The binder covers a patch of bacterial glutaredoxin made of a helix face, the loops on either side of it, and the loop leading into the redox-active cysteines. The patch mixes aliphatic side chains with polar and charged ones. The binder is an antibody Fv, with heavy and light chains each numbered sequentially rather than by an antibody scheme.

Target sequence: MKAIIYSTAICPYCVRAKLLLDKRNVQYEEYRVDLDQGKLREMIKLTGRQTVPQIFIDDKYIGGFDELSEYDLDGGLG

Starting design: VH: QVQLVQSGAEVKKPGSSVKVSCKVSGGSISDYFINWVRQAPGQGLEWMGRIITFVDKTNYAQKFQGRVTITADESTSTAYMELSSLRSEDTAVYYCARGGDLWPIDIWGQGTMVTVSS VL: DIQMTQSPSSLSASVGDRVTITCQASQDIYGYLNWYQHKPGKAPNLLISDASRLQTGVPSRFSGSGSGTHFTFTISSLQPEDIATYYCQHFDDDGVATFGQGTKLEIK

Predicted starting complex, target first:
Amino acid sequence: MKAIIYSTAICPYCVRAKLLLDKRNVQYEEYRVDLDQGKLREMIKLTGRQTVPQIFIDDKYIGGFDELSEYDLDGGLG
Amino acid sequence: QVQLVQSGAEVKKPGSSVKVSCKVSGGSISDYFINWVRQAPGQGLEWMGRIITFVDKTNYAQKFQGRVTITADESTSTAYMELSSLRSEDTAVYYCARGGDLWPIDIWGQGTMVTVSS
Amino acid sequence: DIQMTQSPSSLSASVGDRVTITCQASQDIYGYLNWYQHKPGKAPNLLISDASRLQTGVPSRFSGSGSGTHFTFTISSLQPEDIATYYCQHFDDDGVATFGQGTKLEIK
Repeated sequence: MKAIIYSTAICPYCVRAKLLLDKRNVQYEEYRVDLDQGKLREMIKLTGRQTVPQIFIDDKYIGGFDELSEYDLDGGLG
Repeated sequence: QVQLVQSGAEVKKPGSSVKVSCKVSGGSISDYFINWVRQAPGQGLEWMGRIITFVDKTNYAQKFQGRVTITADESTSTAYMELSSLRSEDTAVYYCARGGDLWPIDIWGQGTMVTVSS
Repeated sequence: DIQMTQSPSSLSASVGDRVTITCQASQDIYGYLNWYQHKPGKAPNLLISDASRLQTGVPSRFSGSGSGTHFTFTISSLQPEDIATYYCQHFDDDGVATFGQGTKLEIK
């Protein structure tokens, strides 16, 4: 199981999402959209959303922190 | 070096429309957020709306909803702002500017003076 | 709608003075606040992004801080070329921007 997270440095929910993934021992790759405009465009094209976090697990779009938290409550993160 | 070059000053009558252009040089407009911001004499900066060119999505300030239309033409690398039903209080300098959302507005056009008078 | 209120609306200071301008947001915007300098006859100029990130080429006498609803912008030692109107600005979750009303800075 591998996650991708789009984030910024100042995003509190991005921190919470990464802590949740760490707690579940889910490996993730982080794309800093505040440092890379190309990744910001990619996030918007893939999700239709302009906010962070945006999270994918095994190429499936999960959503933001609320959606990740619900996914975890349903047992999705193992 | 990316530059935003706007069309020239305009004088308009109340009730008419104005369409200001913003040409992107040194970059691709298809990669950008383009905002429109105005400043009336003696007033602060006022955001009017923006387009996210690469998903063709627009948002308008509530004050201008129904009067403003923002478009982009990727073939000419040019954004447009059209403001209809002009009033004297629409007299302002109009700026186009690149940036938005999680990326700050970092490049501004030179401004276009629009004067609305009878 | 998020409202941005700057204080003061105007101020006069001497060269070398420390200048502080505040921006109050009507709701929590975390750290997503930018500061601009606007001189008459010129386009606005970005100084600080995300509350505290100084832009490349901007003199180090400019700084910003804050989070949540309360933000400050500081010029540590005012220079003659800093005469301008300063604006805070925020984009909401839908990409709608709001500018503060501006702070006009003059030299005594």

All structures and outcomes here come from computer prediction, and none is measured. Each candidate is built on and compared with the template, the best design so far, and replaces it only if predicted to bind more strongly.

## Candidate 1

The substitution is heavy Arg50→Phe, where the arginine only grazes target Gln50. The candidate is expected to be a much weaker binder. It has no reliable placement on the target, so its contacts cannot be read. So light a contact hardly explains the loss, and the arginine may instead support the neighbouring binder loops.

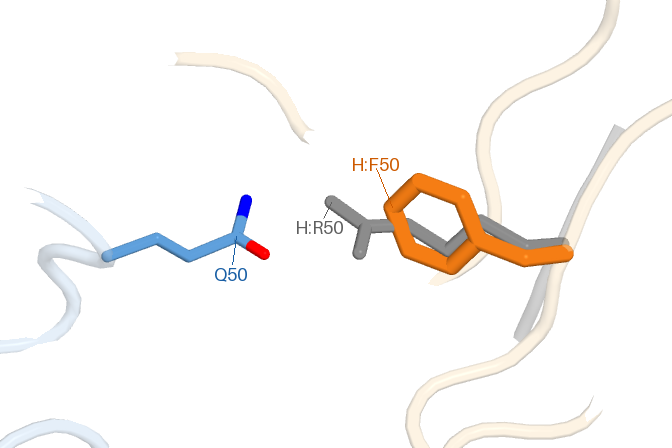
Heavy Arg50→Phe beside target Gln50, with the old side chain gray, the new one orange and target residues blue. The close-ups each come from a single predicted structure, whose polar contacts are dashed; only those that persist from model to model count as bonds in the text.

## Candidate 2

Heavy Asp106→Glu comes with light Asp93→Gln. Asp106 brushes target Gln37, and Asp93 rests against target Thr51. A far weaker binder is expected, and its position on the target is uncertain. Both side chains lengthen and one loses its charge, but neither substitution can be blamed individually.

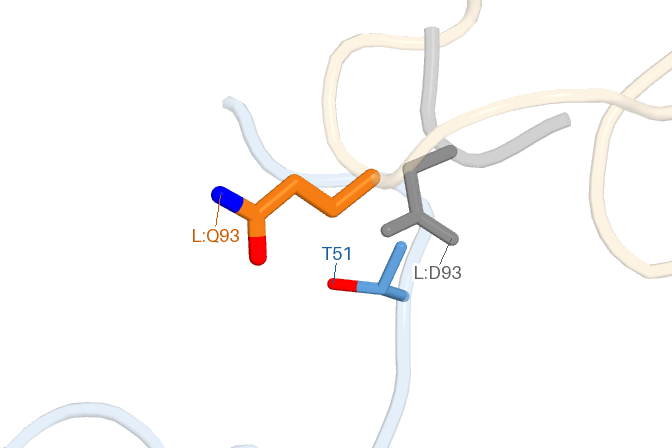
Light Asp93→Gln with target Thr51.

## Candidate 3

Light Tyr32→Trp replaces a CDR-L1 residue that hydrogen-bonds to target Thr8 and lies against Ile10. Expected binding is much weaker, with no dependable docking. The indole is bulkier and lacks a hydroxyl, so it probably cannot reproduce tyrosine's fit against this loop.

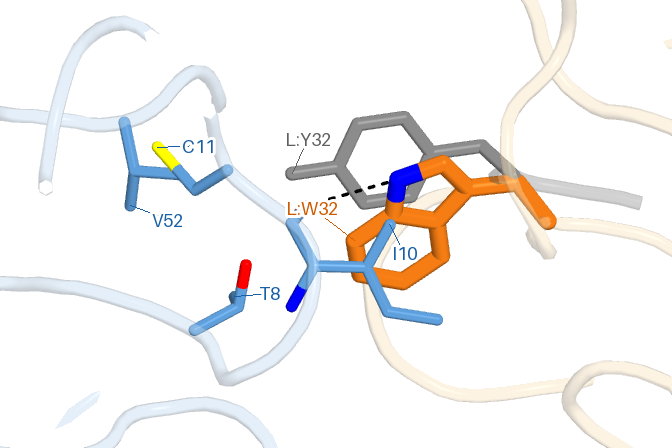
Light Tyr32→Trp among target Thr8, Ile10, Cys11 and Val52.

## Candidate 4

Heavy Leu102→Asn is paired with light Asp94→Ser. The leucine nestles among target Thr8, Val33, Leu40, Thr51 and Val52, while the aspartate just reaches target Gln50. The pair is expected to make a far weaker binder, and no clear binding mode emerges. A polar amide in that largely hydrophobic pocket is the likelier cause, though the two substitutions are not separated.

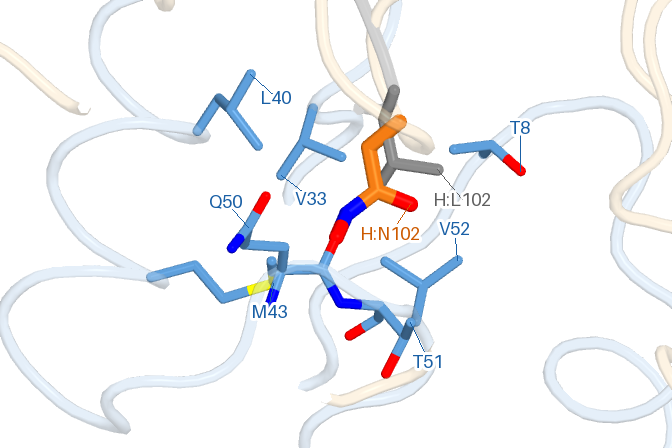
Heavy Leu102→Asn surrounded by target Thr8, Val33, Leu40, Thr51 and Val52.

## Candidate 5

Light Tyr32→Arg exchanges the ring beside target Thr8 and Ile10 for a flexible, charged chain. This candidate is expected to be a weaker binder, and its placement is unresolved. Arginine can donate hydrogen bonds, but presumably lacks the shape to make one here while also covering Ile10.

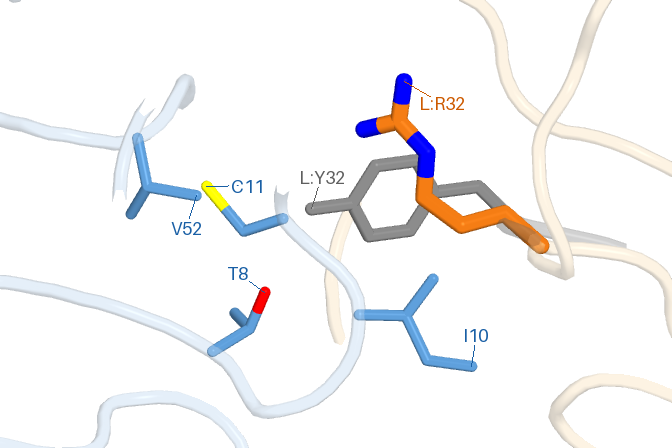
Light Tyr32→Arg near target Thr8, Ile10, Cys11 and Val52.

## Candidate 6

Light Tyr32→Phe removes only the hydroxyl from the residue that meets target Thr8 and Ile10. The prediction is a much weaker binder, without a trustworthy arrangement of the complex. Since the ring remains, the hydroxyl looks essential, most likely for the hydrogen bond to Thr8.

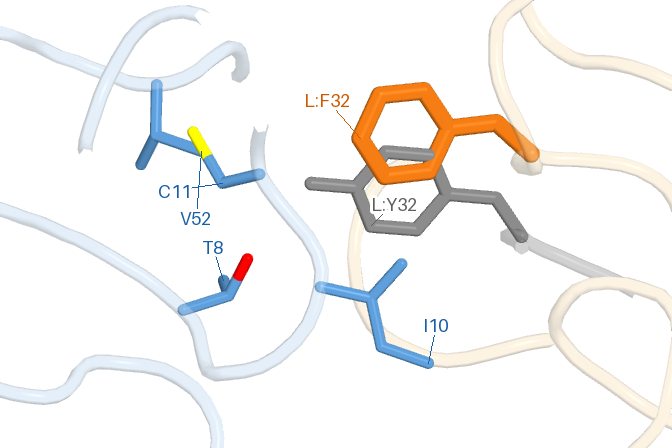
Light Tyr32→Phe with target Thr8, Ile10, Cys11 and Val52.

## Candidate 7

Heavy Arg98→Pro alters the base of CDR-H3, where the arginine makes marginal contact with target Gln37. Binding is expected to weaken sharply, and the Fv finds no settled position. The contact seems too small to account for this. Arginine here often braces CDR-H3, so the loop may lose its shape.

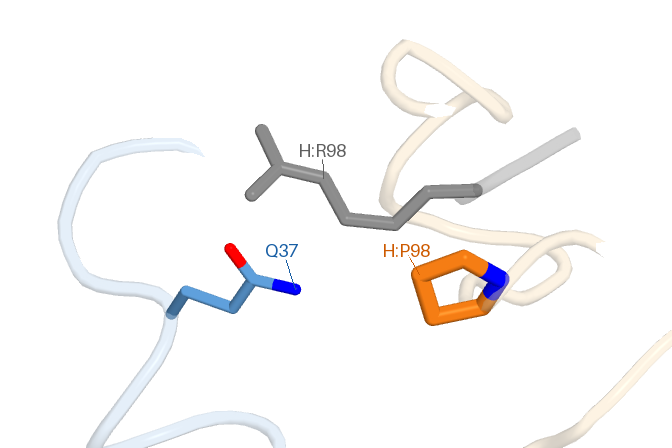
Heavy Arg98→Pro next to target Gln37.

## Candidate 8

Heavy Val55→Phe enlarges a CDR-H2 side chain that sits against Ile44 and Lys45 of the target helix. The result is expected to be a far weaker binder, with its docking in doubt. There may be room for a compact valine against the helix but none for a ring.

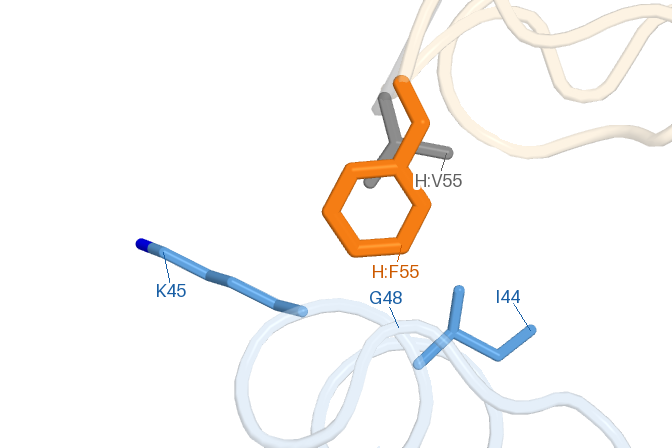
Heavy Val55→Phe by target Ile44, Lys45 and Gly48.

## Candidate 9

Light Tyr30→Val shrinks the CDR-L1 residue lying on target Pro12. This one is expected to be a stronger binder and becomes the template. Valine keeps the Pro12 contact, light Tyr32 now also packs against target Thr8, and heavy Ile52 eases away from target Gln50. The smaller hydrophobic side chain may let CDR-L1 settle closer to the target loop.

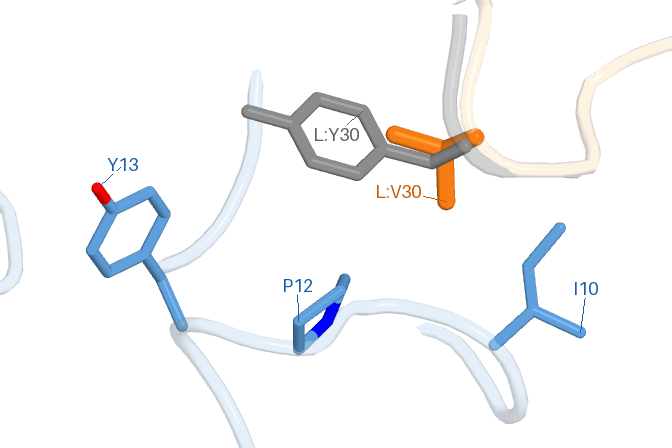
Light Tyr30→Val facing target Ile10, Pro12 and Tyr13.

## Candidate 10

On the template carrying light Val30, light Tyr32→Ile replaces the residue that hydrogen-bonds to target Thr8 and presses on both Thr8 and Ile10. A much weaker binder is expected, and no credible complex forms. As with the other replacements here, hydrophobic surface apparently cannot stand in for a ring with a well-placed hydroxyl.

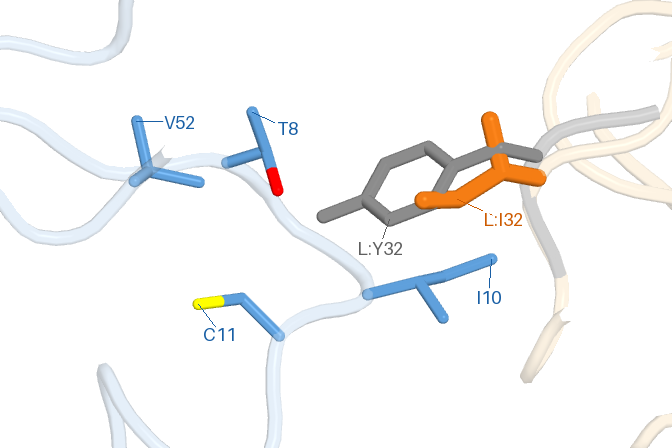
Light Tyr32→Ile among target Thr8, Ile10, Cys11 and Val52.

## Candidate 11

Light Gly95→Asn adds a side chain in CDR-L3, where the glycine skims target Gln50. The candidate is expected to bind far more weakly and cannot be placed with confidence. The contacts offer little explanation, though the turn may need glycine's flexibility or small size.

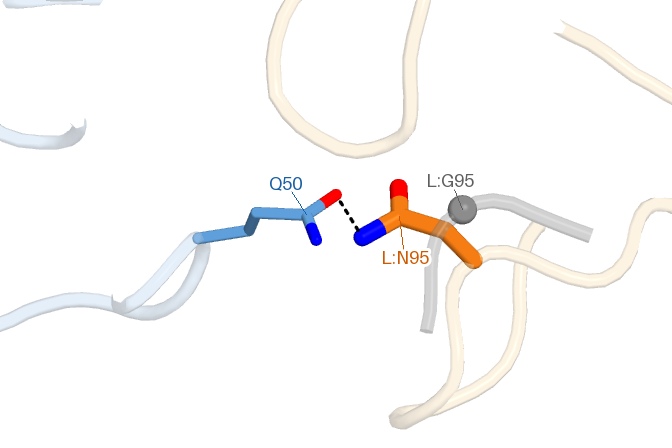
Light Gly95→Asn beside target Gln50.

## Candidate 12

Heavy Phe33→Met changes a CDR-H1 residue that leans on target Leu40 and Ile44. The expectation is a much stronger binder, so Met33 joins light Val30 in the template. Methionine keeps the contact with Leu40 but gives up Ile44. Lost contact does not itself explain a gain, but a flexible hydrophobic chain may fit the helix with less strain than a rigid ring.

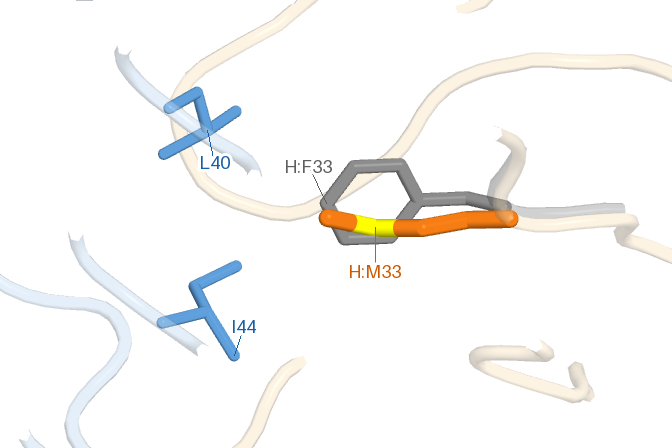
Heavy Phe33→Met against target Leu40 and Ile44.

## Candidate 13

Heavy Arg98→Tyr puts an aromatic ring where the arginine lightly meets target Gln37. It is expected to give a far weaker binder, with no reliable docking. Tyrosine does not constrain the backbone as proline does, which suggests that losing the arginine itself matters.

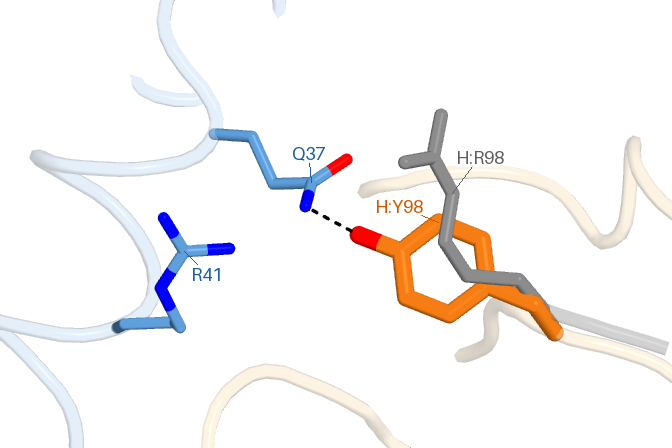
Heavy Arg98→Tyr near target Gln37 and Arg41.

## Candidate 14

Heavy Arg98→Met is combined with light Tyr32→Phe. The arginine is at the fringe of target Gln37, and the tyrosine engages target Thr8 and Ile10. Together they are expected to make a much weaker binder, whose placement is unclear. Phe32 alone had a similar effect on an earlier template, so the contribution of Met98 is unknown.

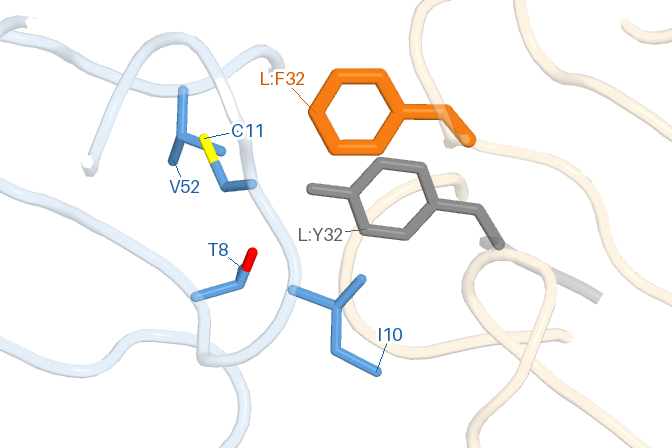
Light Tyr32→Phe alongside target Thr8, Ile10, Cys11 and Val52.

## Candidate 15

Heavy Asp101→Ala trims a CDR-H3 residue that rests on target Gln50. A far weaker binder is expected. Alanine scarcely reaches Gln50, and heavy Leu102 picks up that contact while leaving target Thr8. Light Tyr32 stops packing on Thr8 and gains a hydrogen bond to the target Ile10 backbone, while light Arg53 loses its bond to the target Asp34 backbone. The aspartate seems to keep CDR-H3, and through it the wider interface, in position.

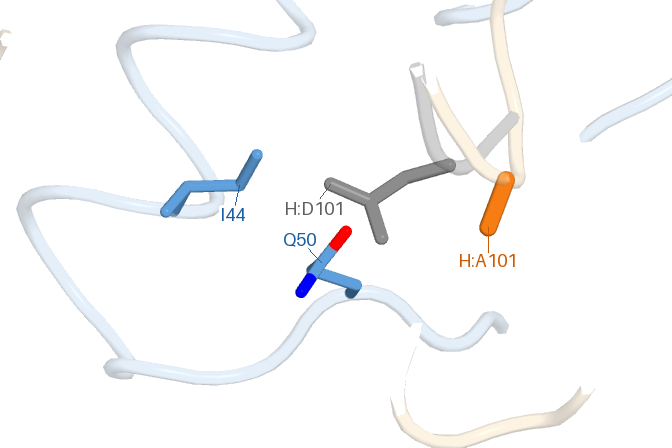
Heavy Asp101→Ala with target Ile44 and Gln50.

## Candidate 16

Heavy Asp31→Glu comes with heavy Ile52→Val. The aspartate lies against target Arg41 and forms a salt bridge with it, while the isoleucine has only a glancing contact with target Gln50. The candidate is expected to be a stronger binder and becomes the template. Glu31 still packs on Arg41, with a hydrogen bond from its own backbone in place of the salt bridge, and Val52 has no lasting target contact. CDR-H1 may sit better or CDR-H2 may be less crowded, but the credit cannot be divided.

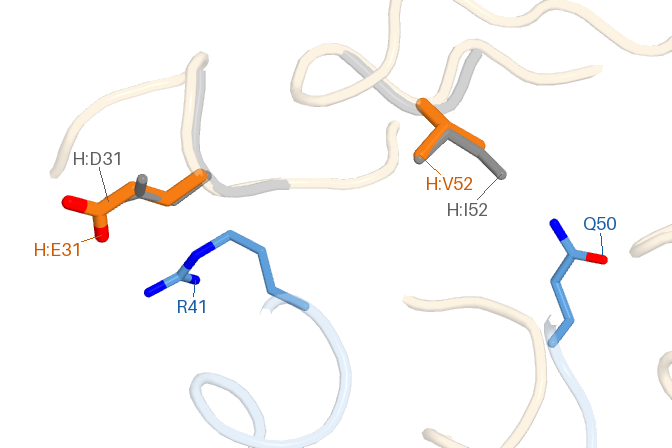
Heavy Asp31→Glu and heavy Ile52→Val with target Arg41 and Gln50.

## What the predictions favor

The best design is candidate 16, carrying heavy Glu31, Met33 and Val52 and light Val30. It is expected to be a much stronger binder than the starting design, and its interface is modelled with confidence.

Final design: VH: QVQLVQSGAEVKKPGSSVKVSCKVSGGSISEYMINWVRQAPGQGLEWMGRIVTFVDKTNYAQKFQGRVTITADESTSTAYMELSSLRSEDTAVYYCARGGDLWPIDIWGQGTMVTVSS VL: DIQMTQSPSSLSASVGDRVTITCQASQDIVGYLNWYQHKPGKAPNLLISDASRLQTGVPSRFSGSGSGTHFTFTISSLQPEDIATYYCQHFDDDGVATFGQGTKLEIK

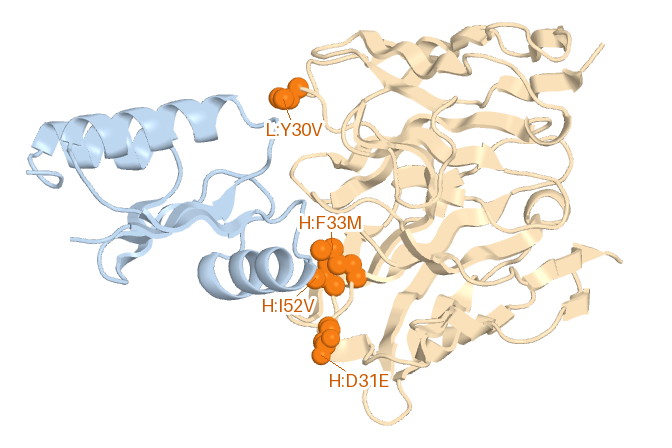
The whole final complex, with the target pale blue, the binder pale orange and side chains that differ from the start as orange spheres.

The predictions favor a hydrophobic centre, with heavy Leu102 in the target pocket around Val33, Leu40 and Val52, and heavy Trp103 along target Asp34 to Gln37. On the target helix, flexible heavy Met33 suits Leu40, while heavy Phe54 and compact Val55 cover Ile44 and Lys45. On the other side, target Pro12 is better served by valine than tyrosine at light position 30.

The polar contacts look specific. Target Thr8 and Ile10 favor light Tyr32 over every alternative tried, and target Gln50 favors heavy Asp101 over alanine. Heavy Glu31 meets target Arg41, and in the final model light Arg53 forms a salt bridge and a hydrogen bond with target Asp34.

The predictions argue against losing the light Tyr32 hydroxyl, adding a ring at heavy position 55 and, less certainly, making heavy position 102 polar. They also discourage replacing heavy Arg50, heavy Arg98 or light Gly95, which hardly meet the target but may hold the binding loops in shape.